Engineer: The target is thioredoxin from Mycobacteriales, and the site is mostly loops, rich in glycine, proline and alanine, with a tryptophan and an arginine among its few large side chains. How does a nanobody grip a surface with so few handles?

The target sequence is: MVEAAAATFDAELQSSVPVLVDLWAPWCGPCRAMAPNLEKLAQQRAGRLKIVKLNVDQAPSSAARFHVQGIPLLVLHRDGREIGRLAGAVPLAQLQNWVDGQLSEVDR

The starting nanobody, numbered sequentially and not by an antibody scheme, is: QVQLVESGGGSVQPGGSLRLSCVVSGYIFDLYEVGWFRQVPGKGLEWVSGIELESGNTYYADSVKGRFTISQDNAKNTVYLQMNSLKPEDTAMYYCAAQEDSGYQEYRPQYWGKGTQVTVSS

Folding the sequences together gives this model.
């Protein structure tokens, strides 16, 4: 799991595996509650999914590209293209099912 | 209907200490967290620290960990930021901010104080 800076964010999206972007901020309670779920997902999908954290306060131009209205916002990418979004903190099982479902639809 | 009043700012030499206070008043029952932000001239707003009012859990930006301590006194509806080992880069306008729990997502804090200036110079 990687924290991206504004200068490195575009490079982090260039990956041979799908990239899940977590738009977050340290003042955001639901974002902090989501962090353990993202750590668990990163461990379970190591080598098959890349998770990139983007602090919306430290990279506002990069965050603005997603038209963020509230955080956390998870944006899943494949081959540099956005394929889905999940708004808000969710239980680990829902997170796992959403990611796997999004990747299965694209592979079809 | 929430008001935040900061105090305790001032000028100090590097290595010095200050304690900021934020008195919270009005309809406070829906507040989830009170925190501190700072703005260095020519830079954007930077989050410094926060405290969850119910749990007492505290959070800090990496740049201040080990030097700053956030705390609360519920009897006075006051949140404190103890700032130790101050550096010139800590010079900023410091704002107290409060936010309500919006459930599964958050927007930026809804309530802000007017700010208190902290200046650290040799």
């Amino acid at each position: 799991m990687v924290e991206a800076a504004a200068a490195t964010f575009d490079a982090e999206l260039q990956s041979s595996v799908p990239v899940l972007v977590d738009l977050w901020a340290p003042w955001c309670g639901p974002c902090r509650a989501m962090a353990p779920n993202l750590e668990k997902l990163a461990q379970q999908r190591a080598g098959r999914l890349k998770i990139v954290k983007l602090n919306v306060d430290q990279a506002p131009s990069s965050a603005a590209r997603f038209h963020v209205q509230g955080i956390p916002l998870l944006v899943l990418h494949r081959d540099g293209r956005e394929i889905g979004r999940l708004a808000g903190a969710v239980p680990l099982a829902q997170l796992q099912n959403w990611v796997d479902g999004q990747l299965s639809e694209v592979d079809r | 209907q929430v008001q935040l009043v900061e105090s305790g700012g001032g000028s100090v030499q590097p290595g010095g200490s200050l304690r900021l206070s934020c008195v919270v008043s009005g309809y406070i029952f829906d507040l989830y967290e009170v925190g501190w932000f700072r703005q260095v001239p020519g830079k954007g707003l930077e989050w410094v620290s926060g405290i969850e009012l119910e749990s007492g859990n505290t959070y800090y930006a990496d740049s201040v960990k080990g030097r700053f301590t956030i705390s609360q006194d519920n009897a006075k509806n006051t949140v404190y930021l103890q700032m130790n080992s101050l550096k010139p880069e800590d010079t900023a306008m410091y704002y107290c901010a409060a936010q309500e729990d919006s459930g599964y997502q958050e927007y930026r804090p809804q309530y802000w104080g007017k700010g208190t200036q902290v200046t650290v110079s040799s």

Analyst: Structures and outcomes here are all computed predictions, not measurements. At the start, the binder's CDR3 lies along the target's loops, its framework residues Phe37 and Trp47 rest against target Trp27, and its Glu33, Glu52 and Tyr59 gather around target Arg32. Each variant is built on and compared with the incumbent, the best design so far.

Engineer: What do Glu106→Met, Tyr107→Leu and Pro109→Ser do together in CDR3?

Analyst: They are predicted to impair binding. Binder Glu106 lies against target Cys28 and Pro30 and shares a backbone hydrogen bond with target Ile71, while the other two residues only graze the surface. The variant cannot be placed reliably, and no single replacement can be blamed.

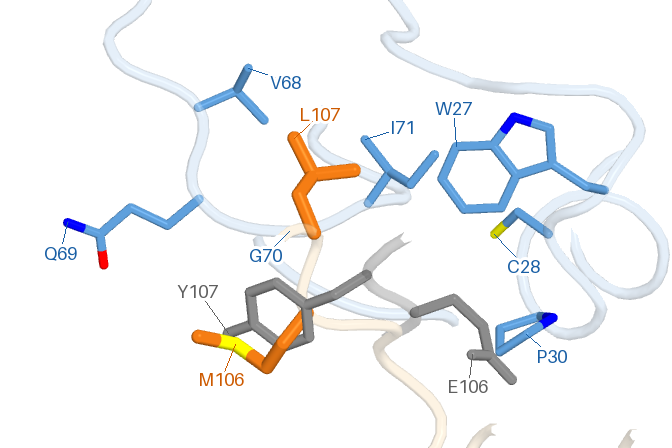
Tyr107→Leu and Glu106→Met near target Trp27, Cys28, Pro30 and Ile71, with old side chains gray, new ones orange and target residues blue. Throughout, dashed lines are the polar contacts of just the one model drawn; only those that persist from model to model count as bonds in the text.

Engineer: And Glu33→Gly in CDR1, with Gln99→Ile and Tyr104→Ala in CDR3?

Analyst: Predicted affinity decreases sharply. In the incumbent, Glu33 forms a salt bridge with target Arg32, Gln99 hydrogen-bonds to the backbone of target Trp27, and Tyr104 covers target Gly88. The replacements remove a charge, an amide and a ring at once. Any of those losses could matter, and the new arrangement is uncertain.

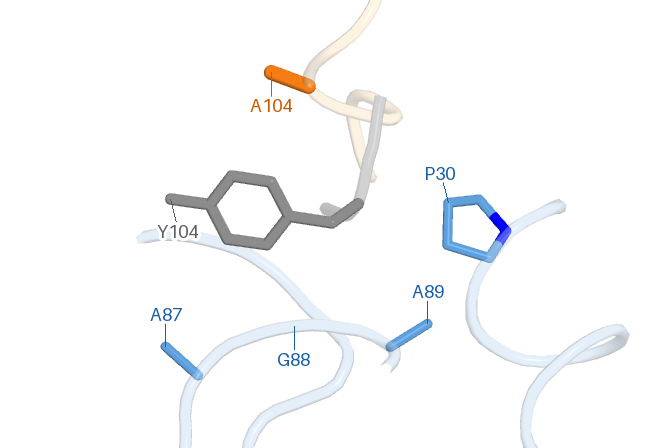
Tyr104→Ala, laid onto the incumbent's pose, beside target Pro30, Ala87, Gly88 and Ala89.

Engineer: How does Gln99→Phe fare alone?

Analyst: It scores far below the incumbent. A phenyl ring cannot reproduce the glutamine's hydrogen bond to the backbone of target Trp27, and it needs more room. Both are plausible costs, though no dependable structure confirms them.

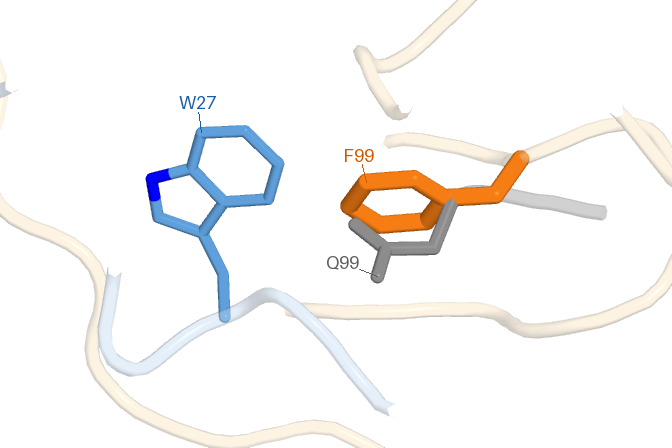
Gln99→Phe beside target Trp27.

Engineer: What about Gln99→Lys?

Analyst: Predicted affinity is lower, though the drop is smaller than with phenylalanine. Lysine is flexible and can still donate a hydrogen bond, but its length and charge may suit the backbone of target Trp27 less well than the amide does. Its own contacts are unresolved.

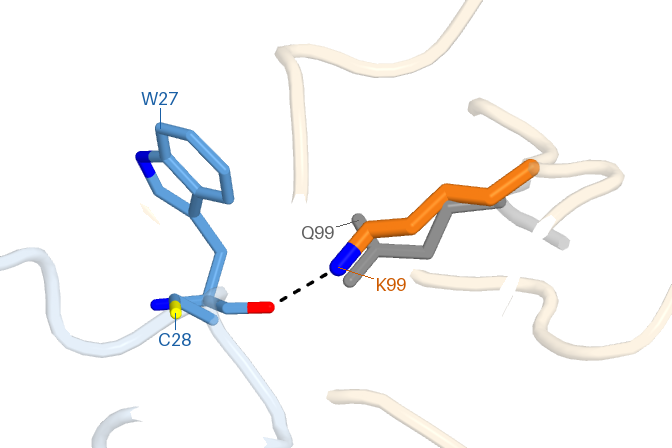
Gln99→Lys near target Trp27 and Cys28.

Engineer: Take Tyr32→Phe and Glu33→Ile in the binder's CDR1, along with Tyr104→Gln.

Analyst: The calculation strongly disfavors them. Binder Tyr32 has no persistent target contact, but isoleucine at 33 cannot keep the salt bridge to target Arg32, and glutamine at 104 removes the ring beside target Gly88. With no trustworthy placement, these possible costs cannot be separated.

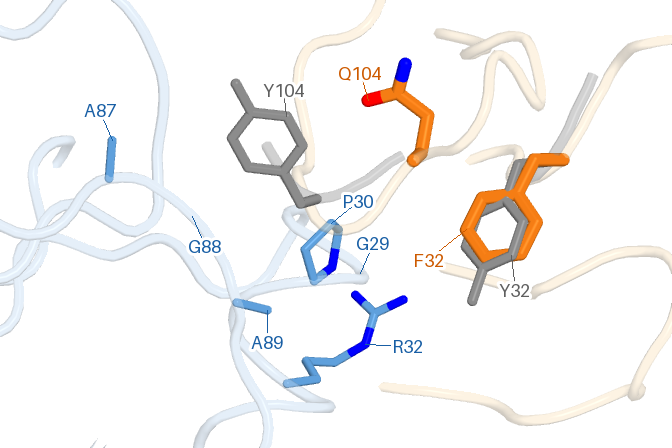
Tyr104→Gln and Tyr32→Phe, overlaid on the incumbent's pose, with target Pro30, Arg32, Gly88 and Ala89.

Engineer: What happens with Arg108→Tyr in CDR3?

Analyst: Predicted affinity is much lower. Binder Arg108 lies against target Trp27 and forms a salt bridge with target Asp57. Tyrosine could in principle meet the tryptophan, but has no positive charge for the aspartate. That may contribute to the loss, although the variant's geometry is unsettled.

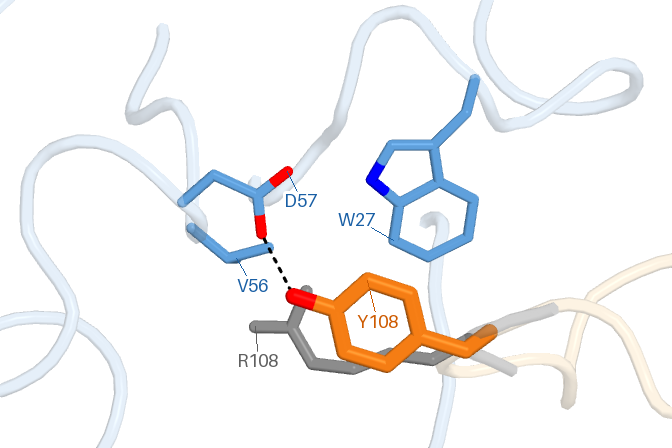
Arg108→Tyr near target Trp27, Val56 and Asp57.

Engineer: How about the CDR3 neighbors Gly103→Tyr and Tyr104→Thr?

Analyst: The pair scores far below the incumbent. Binder Gly103 only brushes target Pro30, while binder Tyr104 covers target Gly88 and bonds backbone to backbone with target Ala89. Adding bulk at one position and a short, branched residue at the next may reshape the loop, but the modelled complex is too uncertain to say.

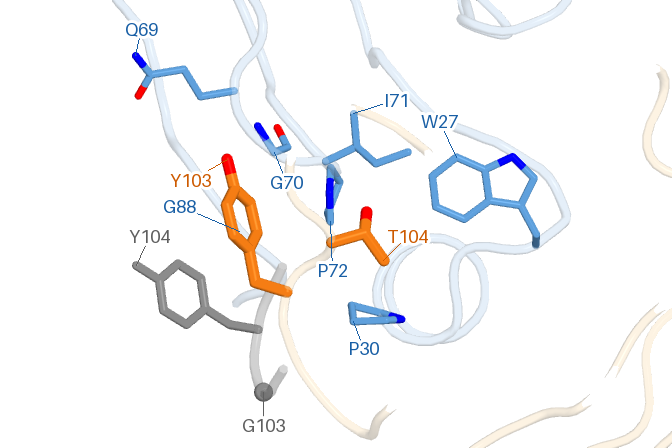
Tyr104→Thr and Gly103→Tyr, superimposed on the incumbent's pose, with target Trp27, Pro30, Ile71 and Gly88.

Engineer: And Glu52→Arg and Tyr59→Asp in CDR2, combined with Arg108→Pro?

Analyst: This variant is predicted to impair binding severely. Target Arg32 ordinarily pairs with binder Glu52 and rests against binder Tyr59, so an arginine at 52 could repel it. Proline at 108 also gives up the charge facing target Asp57 and constrains the backbone. No clear binding mode emerges to distinguish these effects.

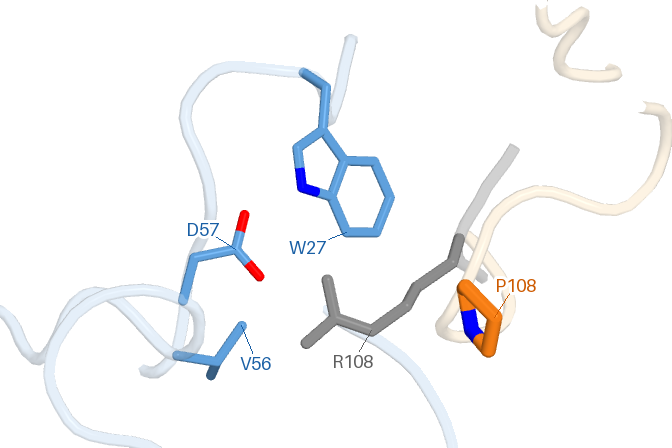
Arg108→Pro near target Trp27, Val56 and Asp57.

Engineer: What does Arg108→Phe do by itself?

Analyst: Predicted affinity decreases steeply. As with tyrosine, a neutral ring appears to be a poor substitute for the arginine that reaches target Trp27 and Asp57. Where the ring would settle remains unclear.

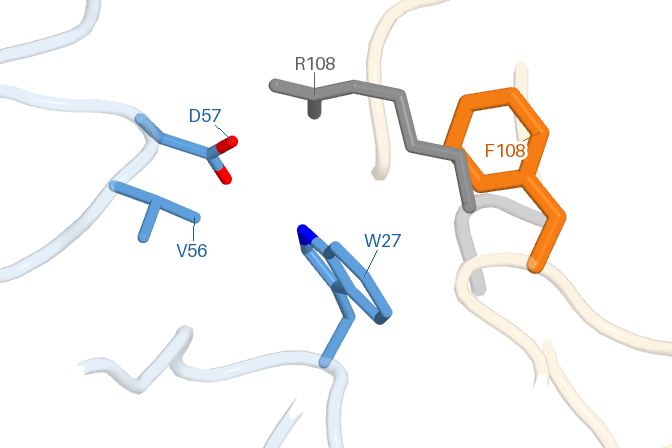
Arg108→Phe with target Trp27, Val56 and Asp57.

Engineer: And reversing a charge, with Glu106→Arg?

Analyst: It is disfavored by the calculation. The glutamate sits against target Cys28 and Pro30, its backbone bonded to target Ile71. Arginine could make the same backbone bond, so its length or charge is the likelier problem, though its contacts cannot be established.

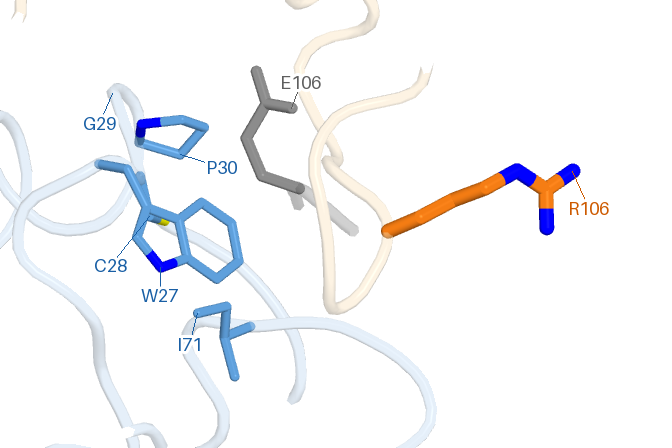
Glu106→Arg, placed on the incumbent's pose, beside target Trp27, Cys28, Pro30 and Ile71.

Engineer: How does Tyr104→Ile compare?

Analyst: It scores below the incumbent. Isoleucine branches close to the backbone and may fit poorly where tyrosine lies on target Gly88 and pairs with the backbone of target Ala89. Without a reliable structure, that reading is tentative.

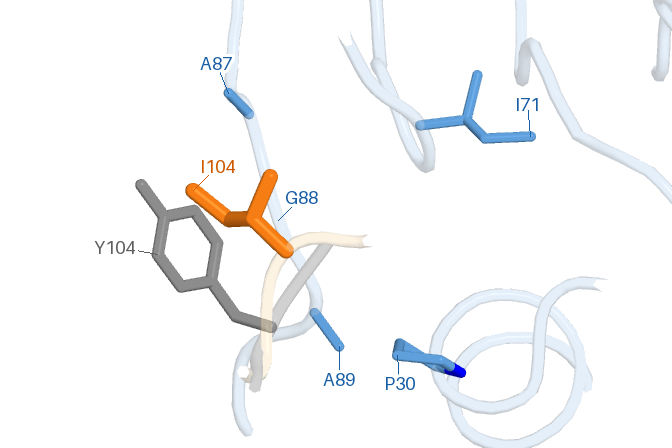
Tyr104→Ile near target Pro30, Ile71, Gly88 and Ala89.

Engineer: What comes of Gly103→Asp, Gln105→Tyr and Tyr107→Leu, all in CDR3?

Analyst: They are predicted to improve binding, and this variant becomes the incumbent. The loop's contacts shift by one residue. Binder Asp103 takes over the backbone bond to target Ala89 from position 104, and Tyr105 takes over the one to target Ile71 from position 106. Binder Tyr104 now lies on target Gly70 and Ile71 and hydrogen-bonds to the glycine's backbone, much as Gln105 does in the starting design.

The new Tyr105 spreads across target Trp27, Cys28, Gly29 and Pro30. Binder Leu107, replacing a tyrosine that hardly engages, meets target Trp27, Val68, Gln69 and Ile71 and bonds to the backbone of Gln69. Fuller coverage of this largely nonpolar patch probably helps, but the credit belongs to the three replacements jointly.

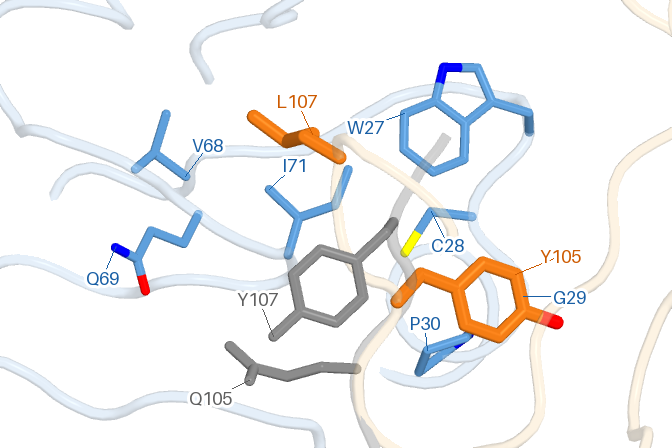
Gln105→Tyr and Tyr107→Leu with target Trp27, Cys28, Pro30, Val68, Gln69 and Ile71.

Engineer: From there, what does Asp103→Asn do?

Analyst: Predicted affinity is essentially unchanged, so aspartate stays. Both residues make the backbone bond to target Ala89, and binder Leu107 adds a contact with target Gly70. The negative charge at 103 seems to matter little.

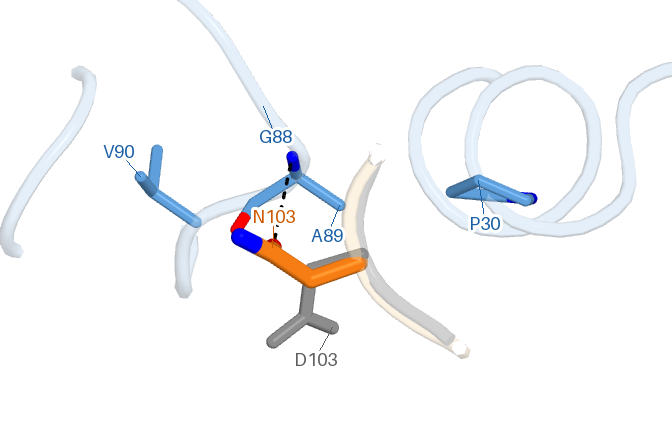
Asp103→Asn near target Pro30, Gly88, Ala89 and Val90.

Engineer: And Glu52→Trp in CDR2?

Analyst: The calculation heavily disfavors it. The salt bridge to target Arg32 disappears, and the tryptophan rests on target Gly29 instead. That contact apparently cannot make up for the charge pair.

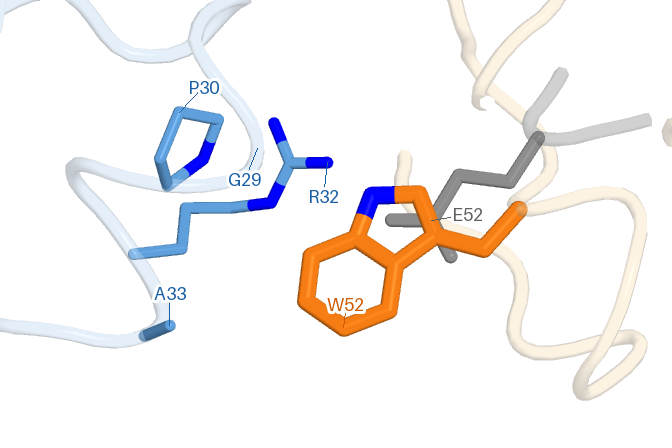
Glu52→Trp beside target Gly29, Pro30, Arg32 and Ala33.

Engineer: What about Glu52→Asp, Gln99→Asn and Tyr105→Phe together?

Analyst: Predicted affinity decreases. Binder Asp52 keeps its charge but loses the salt bridge to target Arg32, presumably for lack of reach. Phe105 retains the tyrosine's contacts except target Gly29, and position 99 only grazes target Trp27 either way. Binder Leu107 leaves target Trp27 and Gln69 and meets Gly70, while binder Pro109 settles against Trp27. The lost salt bridge is a reasonable suspect, but it is not isolated here.

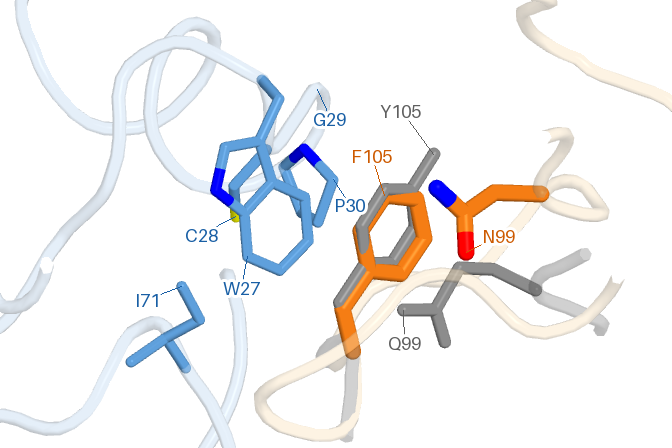
Tyr105→Phe and Gln99→Asn with target Trp27, Cys28, Gly29, Pro30 and Ile71.

Engineer: How does Tyr104→Ile fare on the present incumbent?

Analyst: Predicted affinity increases, and the replacement is carried forward. Isoleucine keeps the contacts with target Gly70, Ile71, Ala87 and Gly88 but gives up the hydrogen bond to Gly70. Binder Pro109 gains contact with target Trp27, while binder Leu107 loses that residue and target Gln69, backbone bond included. The same replacement is disfavored in the starting design, so an aliphatic side chain seems to suit position 104 once the shifted loop sets it against target Ile71.

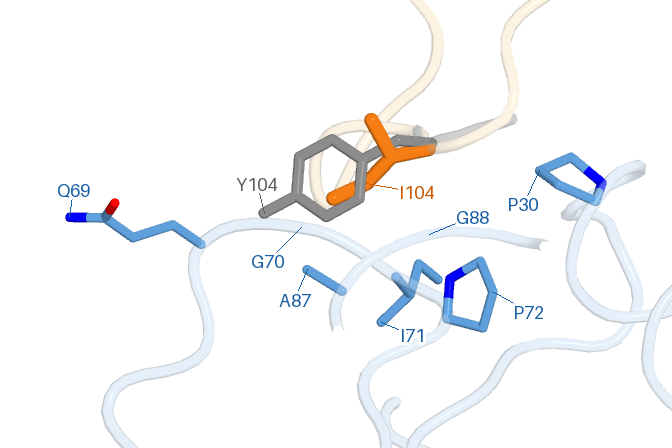
Tyr104→Ile among target Gly70, Ile71, Pro72, Ala87 and Gly88.

Engineer: And Arg108→Leu?

Analyst: It is predicted to impair binding greatly. In this incumbent the arginine only skims target Trp27, with no salt bridge to target Asp57. Leucine makes no lasting contact, and binder Pro109 comes away from Trp27. These small changes do not explain so large a drop. The arginine may support the loop's shape, which would also fit the other replacements there.

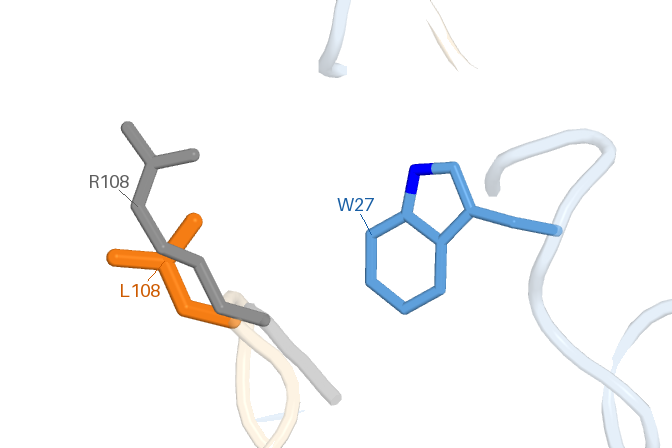
Arg108→Leu near target Trp27.

Engineer: What do Gln99→Asn and Ile104→Leu do as a pair?

Analyst: They are favored by the calculation, and both are kept. Leucine touches the same target residues as isoleucine: Gly70, Ile71, Ala87 and Gly88. Binder Asn99 lightly meets target Trp27, where the glutamine has no regular contact, and binder Glu33 gains a hydrogen bond to the backbone of target Gly29. A subtly better fit is plausible, but neither replacement can be credited alone.

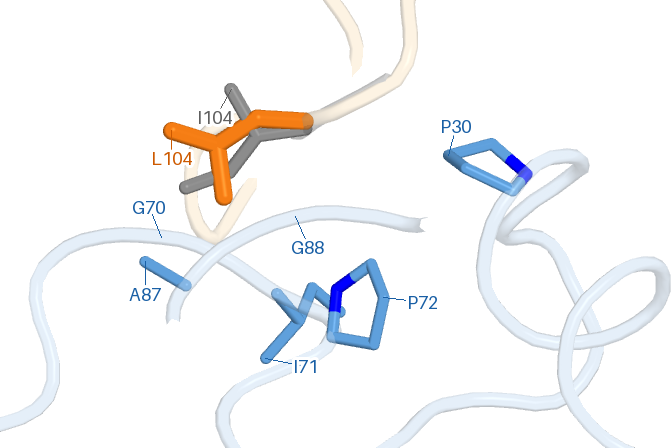
Ile104→Leu with target Gly70, Ile71, Pro72, Ala87 and Gly88.

Engineer: Which design comes out best overall?

Analyst: That last variant, which scores far above the start and has a confidently predicted interface. It carries Gln99→Asn, Gly103→Asp, Tyr104→Leu, Gln105→Tyr and Tyr107→Leu.

Its sequence is: QVQLVESGGGSVQPGGSLRLSCVVSGYIFDLYEVGWFRQVPGKGLEWVSGIELESGNTYYADSVKGRFTISQDNAKNTVYLQMNSLKPEDTAMYYCAANEDSDLYELRPQYWGKGTQVTVSS

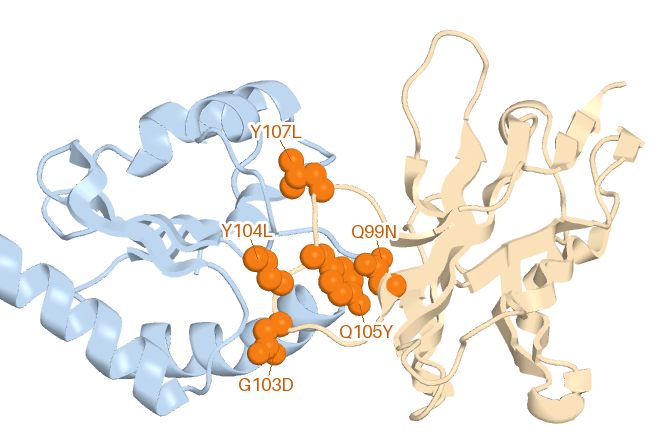
The whole final complex, with the target pale blue, the binder pale orange and side chains that differ from the start as orange spheres.

Engineer: So what does this target want from a binder?

Analyst: The predictions favor a CDR3 that pairs with exposed target backbone, binder 103 with Ala89 and binder 105 with Ile71, and covers the nonpolar surface nearby. Aspartate or asparagine serves at 103. The best combination has leucine at 104 and 107, both against target Ile71, and tyrosine at 105 across target Trp27 to Pro30. Binder Phe37, Trp47 and Pro109 also surround target Trp27, while binder Glu33, Glu52 and Tyr59 hold target Arg32 with two negative charges and a ring.

The calculations disfavor variants that give up either of those glutamates, put phenylalanine or lysine at 99, or replace binder Arg108, even when it makes little contact. They also suggest judging each side chain in its current setting, since a one-residue shift of the loop can reverse the verdict on a replacement.